Designing a minibinder against a bacterial isopropylmalate/homocitrate/citramalate synthase

A tryptophan stood out at this site on a bacterial isopropylmalate/homocitrate/citramalate synthase, set in a helix beside leucine and isoleucine. Nearby lay a glutamate-rich loop and a group of aromatic and aliphatic side chains.

Target sequence: MKGVEIVKAYYNSFNQKDWQGMLDLLDENIRHESNQGDVRVGKEKFTAFLQKMDESYEETLTDMVFLAEETGTRVAVEFVVNGIYKKGEEGLPEAHGQTYVLPAGAFLEVKDGKITRVTTYYNLTLWIELVSK

Starting binder, 91 residues: MIEELEKELEELAKKPPEEQFRNIKDFVDKVLEELTDPEDPENRKFERRVQTQINKIFKALADELSDEQKMELIDLTVRLIPRSGLDPGVV

Predicted structure:
Amino acid sequence: MKGVEIVKAYYNSFNQKDWQGMLDLLDENIRHESNQGDVRVGKEKFTAFLQKMDESYEETLTDMVFLAEETGTRVAVEFVVNGIYKKGEEGLPEAHGQTYVLPAGAFLEVKDGKITRVTTYYNLTLWIELVSK
Amino acid sequence: MIEELEKELEELAKKPPEEQFRNIKDFVDKVLEELTDPEDPENRKFERRVQTQINKIFKALADELSDEQKMELIDLTVRLIPRSGLDPGVV
Repeated sequence: MKGVEIVKAYYNSFNQKDWQGMLDLLDENIRHESNQGDVRVGKEKFTAFLQKMDESYEETLTDMVFLAEETGTRVAVEFVVNGIYKKGEEGLPEAHGQTYVLPAGAFLEVKDGKITRVTTYYNLTLWIELVSK
Repeated sequence: MIEELEKELEELAKKPPEEQFRNIKDFVDKVLEELTDPEDPENRKFERRVQTQINKIFKALADELSDEQKMELIDLTVRLIPRSGLDPGVV
């Protein structure tokens, strides 16, 4: 039982916009660490994050490479985010349907067949550059 | 204390965009020095308004600014986003 297969299913669900499929793979106390901002704990806050994603962005991950250490409990993924910026909020650049292509990665923990942590990283400066045009 | 910063932002926003550009970094530095509690909702709200003003300067001067000058505005935005509780939804 390898965490890589769980993480592959998680990101495939993301690409299919199958938010429930993603939630089903998460531990009830999932720790979500985004590139910046507050840490989110639990499926309730993760669901709110997915709602915001669905409303404000449209992202598809390509060029995914999955790496795991020998026990399969820690997984790393690198990918390219192909996004459309659909809806803004005060403080962020104005959204008008701009597209962006952004290298990113994540580190995940898997225990008992569930993802217990997702930590995502990307270059925030680059994202701001891409959507400010 | 936000009241004084709000008045300063309002006065800055009335100036020509070029003058706003010349002054915005010092204003952001002052905001970051004076508003020290990043969990305070009023601080977060005000900092989002500052970010919006930076975006307005960028838009107004986009054809006139060098790439380096554009990056100066972007760096200010990047400094404010985590503090204001904004979290762009990148996977």

All structures and outcomes were computed, with each mutation's effect inferred from how favorably a prediction rated the interface.

Initially, the binder's third helix lay along the target loop from E89 to E94, and its fourth covered the target helix from L124 to E129. Its tail passed the target's tryptophan, W127, and ended against F14, L61 and F79. Each variant was built on and compared with the working design, the best so far.

The first variant, F58Y with V90N, ranked higher and became the working design. Binder Y58 rested on target S132, as phenylalanine had. In the tail, V90 had touched target V81, L102, Y122 and W127, whereas N90 packed against Y122 and hydrogen-bonded to it. Binder P88 also gained a backbone hydrogen bond to Y122. Better polar pairing may have helped, though neither mutation was tested alone.

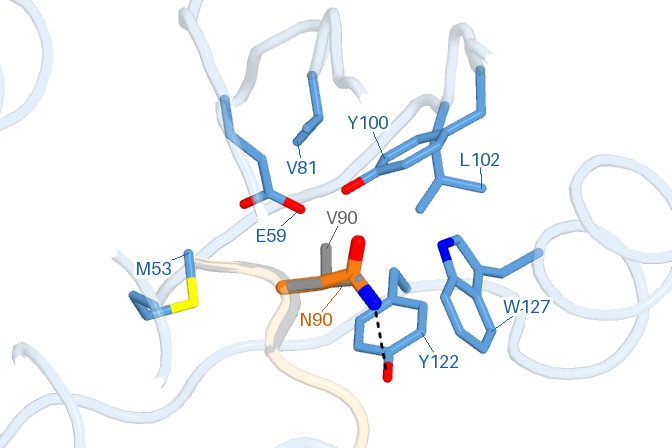
V90N near target V81, L102, Y122 and W127, with the old side chain gray, the new one orange and target residues blue. These views use one predicted model apiece and draw its polar contacts as dashes; a bond that most other predictions lack is treated as absent in the text.

R49Y with V78I ranked far lower. Binder position 49 only grazed target E90 either way. I78 kept valine's contact with target L124 but lost T125, and binder I81 came away from target L92 and I128. The extra carbon may have disturbed a close fit between helices.

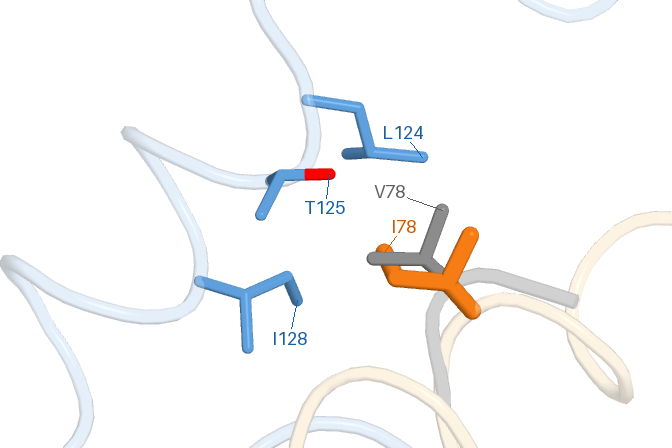
V78I beside target L124, T125 and I128.

I74Q with V78F also ranked far lower. Binder Q74 hydrogen-bonded to target E129 but gave up isoleucine's packing on I128, while F78 touched T125 without L124. Binder I81 again lost target L92 and I128, suggesting that the new hydrogen bond was poor compensation for hydrophobic contact.

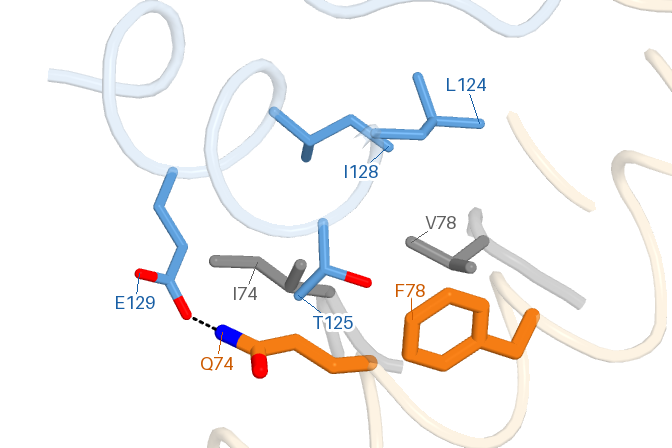
I74Q and V78F with target L124, T125, I128 and E129.

P17I with Q51L ranked higher, and both were carried forward. Binder position 17, in the second helix, had no lasting target contact before or after. L51 lay against target G91 as glutamine had, and binder T77 regained its starting contact with target I128. Leucine may suit the exposed backbone of a glycine, but an indirect effect of I17 was also possible.

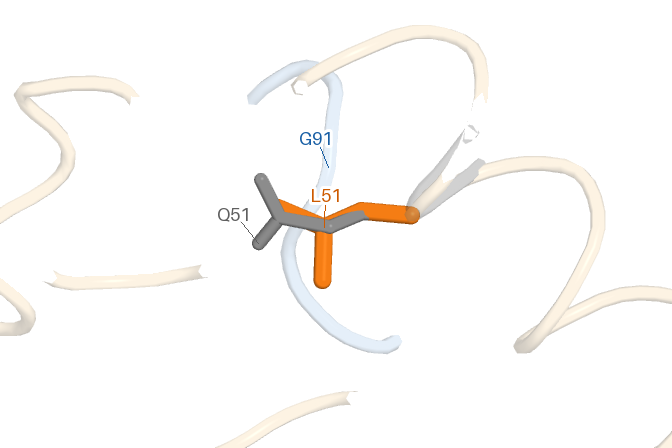
Q51L next to target G91.

L86R with D87Y ranked far lower, and the binder could not be placed reliably. In the tail, L86 had covered target E89, G91 and L92, while D87 had hydrogen-bonded to S34 and formed a salt bridge with R40. The pair removed both a hydrophobic side chain and a complementary charge, either of which could have mattered.

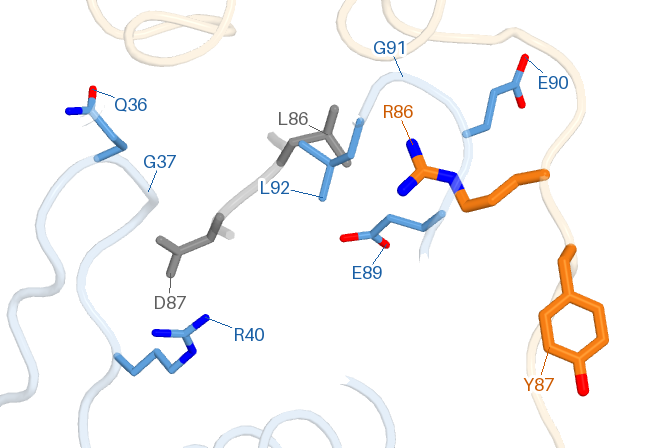
L86R and D87Y, laid onto the earlier design's pose, near target R40, E89, G91 and L92.

L51Y with K59L ranked far lower too, leaving the binding mode uncertain. Leucine at binder position 59 could not make lysine's salt bridge to target E94, and tyrosine may have been too bulky for L51's place against target G91.

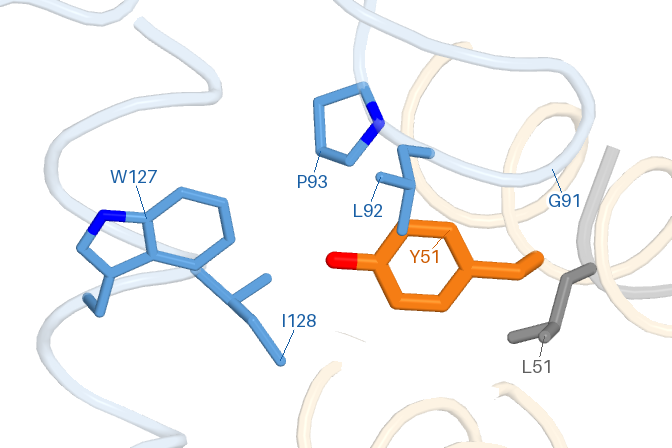
L51Y near target G91, L92 and P93.

T52V with K59E ranked far lower, again without a dependable placement. Valine resembles threonine in shape but lacks the hydroxyl with which binder T52 could hydrogen-bond to the backbone of target G91. Reversing the charge of binder K59 would also be expected to repel target E94.

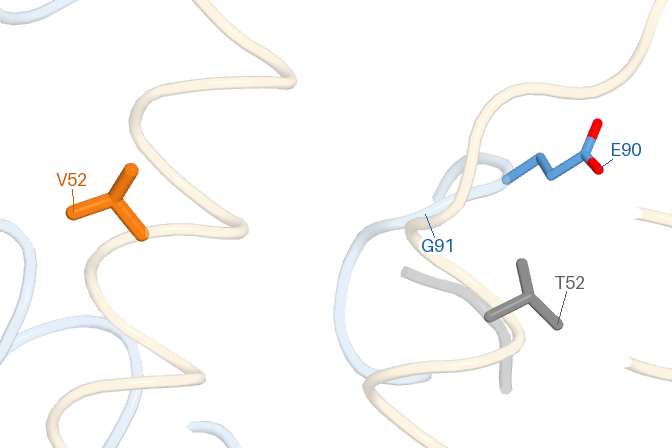
T52V, laid onto the earlier design's pose, beside target E90 and G91.

V78N with L86K fell far lower in rank and gave no trustworthy arrangement. Binder V78 had sat on target L124 and T125, and binder L86 on the loop around G91. Making both polar probably sacrificed hydrophobic burial.

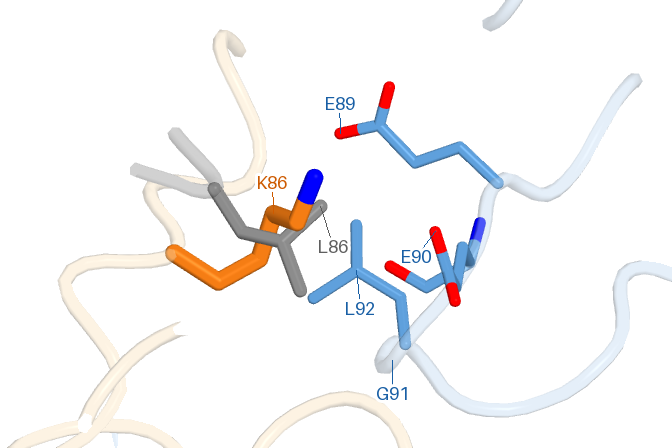
L86K by target E89, E90, G91 and L92.

P82Y with P88W ranked lower. Binder Y82 added target L124 to proline's contact with Q36. W88 kept L92 and W127 and reached Q36, Y57 and L124, but lost the backbone hydrogen bond to Y122. Binder I81 and V91 lost target L92 and L61, respectively, so the large rings may have displaced their neighbors.

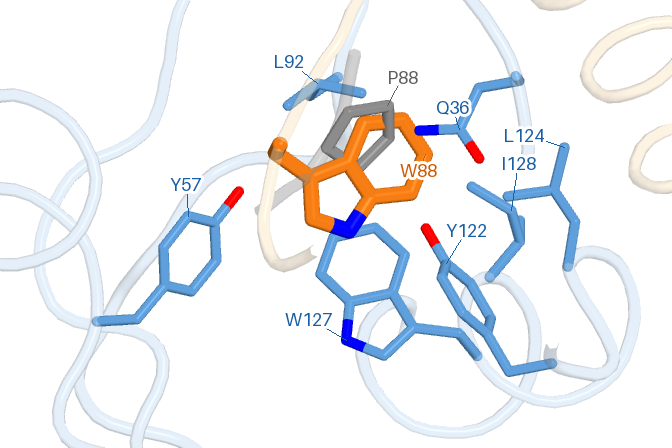
P88W among target Q36, Y57, L92, L124 and W127.

The variant with L51E and K59D ranked far lower. Binder E51 still touched target G91, but D59 found no stable partner to replace the salt bridge with E94. Adding acids beside an acidic loop was probably unfavorable.

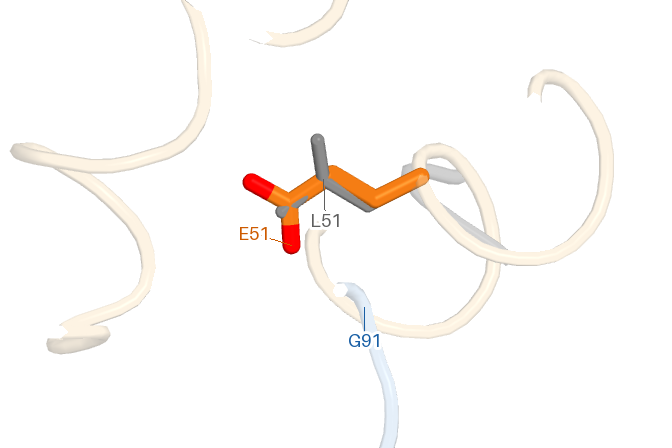
L51E against target G91.

L51I alone ranked far lower. Isoleucine still met target G91, but binder N55 lost its hydrogen bond to the L92 backbone, and binder R48 and T77 lost target E90 and I128, respectively. Since leucine and isoleucine are isomers, shape was the likely cause: branching nearer the backbone may have shifted the helix.

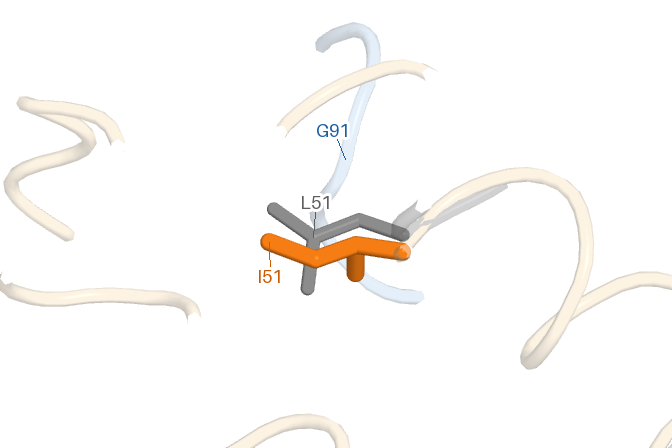
L51I against target G91.

T77Q ranked higher and joined the working design. In the fourth helix, glutamine packed on target I128 as threonine had, and binder P82 gained contact with target L124. Glutamine is longer and more helix-friendly, which may have seated this helix better.

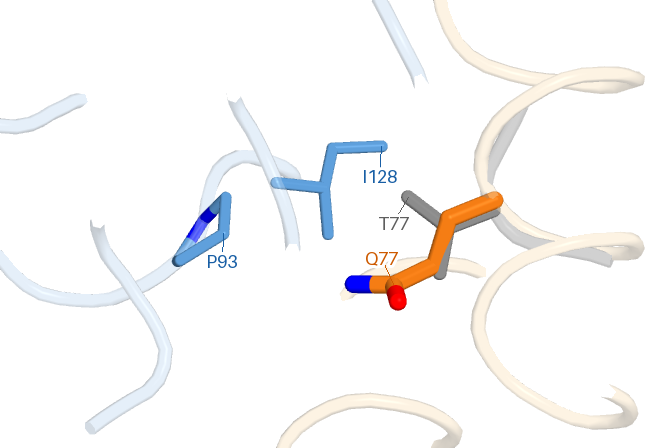
T77Q near target P93 and I128.

G85A with P88K ranked lower. Binder A85 lost glycine's faint contact with target D38. K88 formed a salt bridge with target E59 and reached Y57, Y100 and L102, but gave up L92 and the backbone bond to Y122. Binder R44 and T52 also lost their bonds to target D38 and G91, so the tail's gains seemed to come at a cost elsewhere.

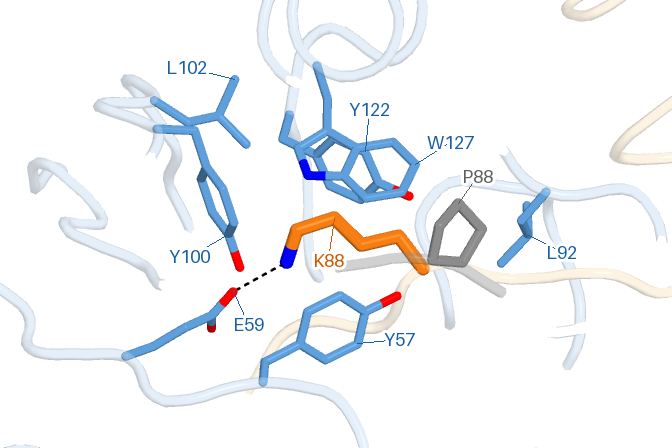
P88K among target Y57, E59, Y100, L102, Y122 and W127.

R48Y with D87N ranked far lower. Binder Y48 lay on target E90 as arginine had. N87 hydrogen-bonded to target S34 and Q36 but, being neutral, lost the salt bridge with R40. The bridge from binder R44 to target D38 went too, so weaker charge pairing was a plausible cause.

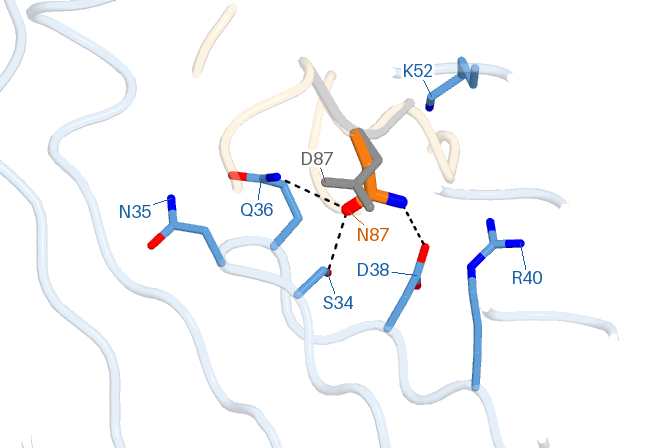
D87N near target S34, Q36, D38 and R40.

R48H with T52R ranked about level and was not kept. Binder H48 still touched target E90, while R52 traded threonine's hydrogen bond to the G91 backbone for a salt bridge with E90. Gains and losses may have balanced.

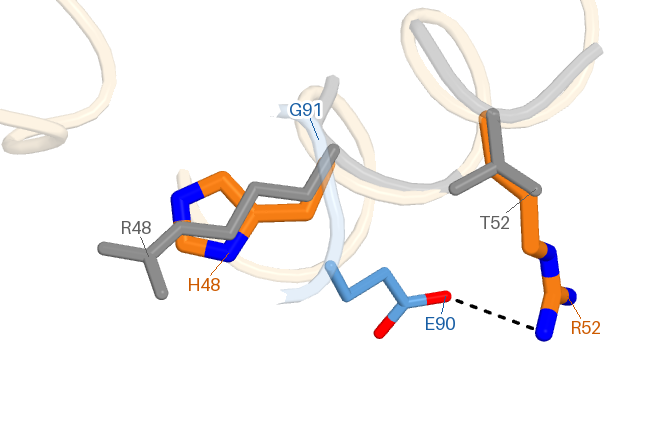
R48H and T52R beside target E90 and G91.

R48Y with L86R ranked far lower. Binder Y48 stayed on target E90. R86 formed a salt bridge with target E89, but lost leucine's packing on G91 and L92 and came close to the like-charged target K52. That looked a poor exchange, although Y48 could have contributed.

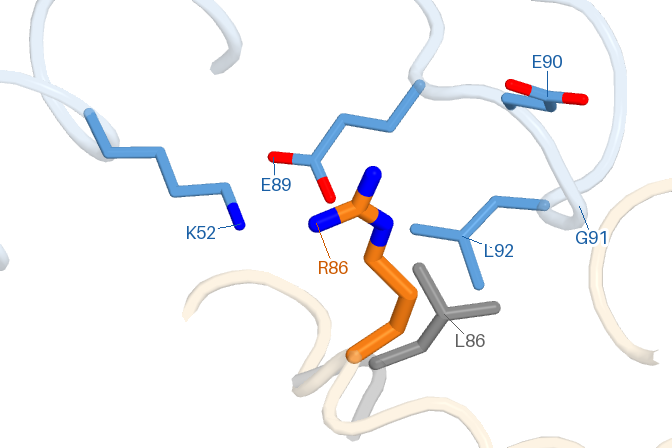
L86R with target K52, E89, G91 and L92.

M1G left the rank essentially unchanged and was not adopted. Neither residue at the binder's N-terminus made persistent contact with the target.

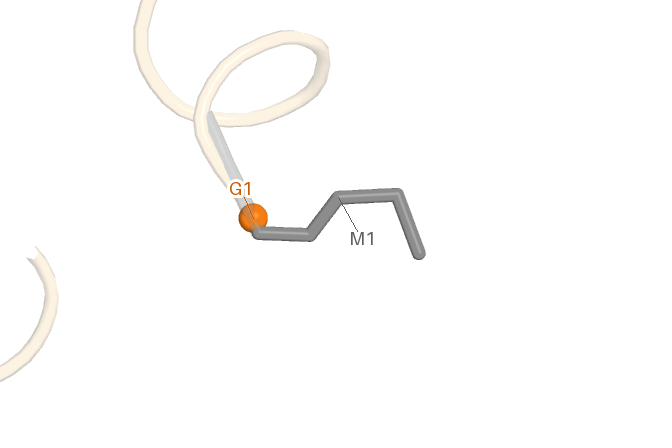
M1G, with no target residue close enough to draw.

N90L with V91L ranked about the same and was set aside. Binder N90, by then resting on target M53, gave way to a leucine touching target E59, L102 and Y122. L91 kept F14, L61 and the backbone bond to T120, adding packing on Y11 and T120 but losing F79. The tail's end appeared to tolerate more than one fit.

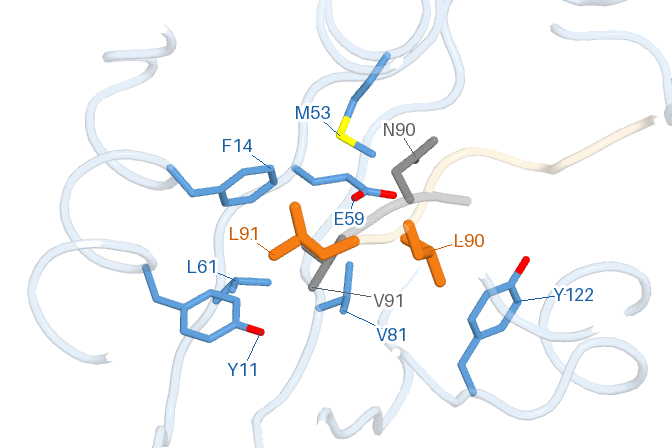
N90L and V91L among target Y11, F14, M53, E59, L61 and Y122.

M71Y made no appreciable difference to the rank and was not retained. In the fourth helix, methionine had touched target T125 and E129, while tyrosine touched only T125, suggesting a forgiving position.

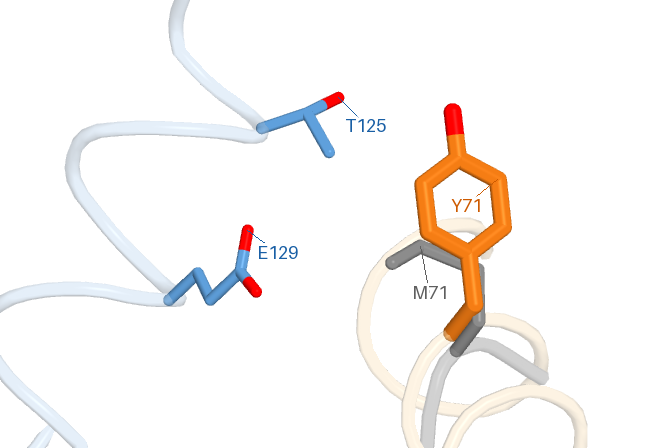
M71Y beside target T125 and E129.

The best design overall carried P17I, Q51L, F58Y, T77Q and V90N. It ranked far higher than the start, and its interface was predicted with confidence.

Final sequence: MIEELEKELEELAKKPIEEQFRNIKDFVDKVLEELTDPEDPENRKFERRVLTQINKIYKALADELSDEQKMELIDLQVRLIPRSGLDPGNV

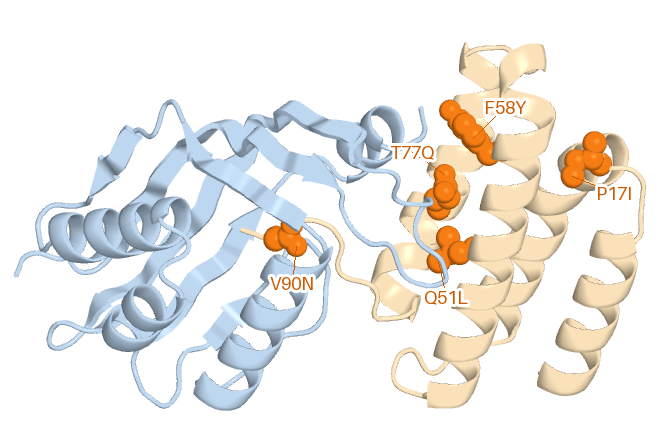
The final complex, with the target pale blue, the binder pale orange and side chains that differ from the start as orange spheres.

Along the target's acidic loop, the predictions favored leucine at binder position 51 against G91, hydrogen-bonding T52 and N55 facing the backbone, and positive K59 opposite E94. Isoleucine at 51 was costly, as was every variant that replaced K59, though each of those carried a second mutation.

Against the target helix bearing L124 and I128, they favored aliphatic binder residues I74, V78 and I81, with glutamine at 77. Variants with larger or polar residues at 78 all ranked far lower.

In the binder's tail, they favored hydrophobic L86 over target G91 and L92, acidic D87 opposite R40, compact P88 against W127, and valine or leucine at 91 by F14 and L61. The choices to avoid, judged from paired mutations, were positive charge at 86, loss of the acid at 87, and bulky or long side chains at 88, even when these made new contacts.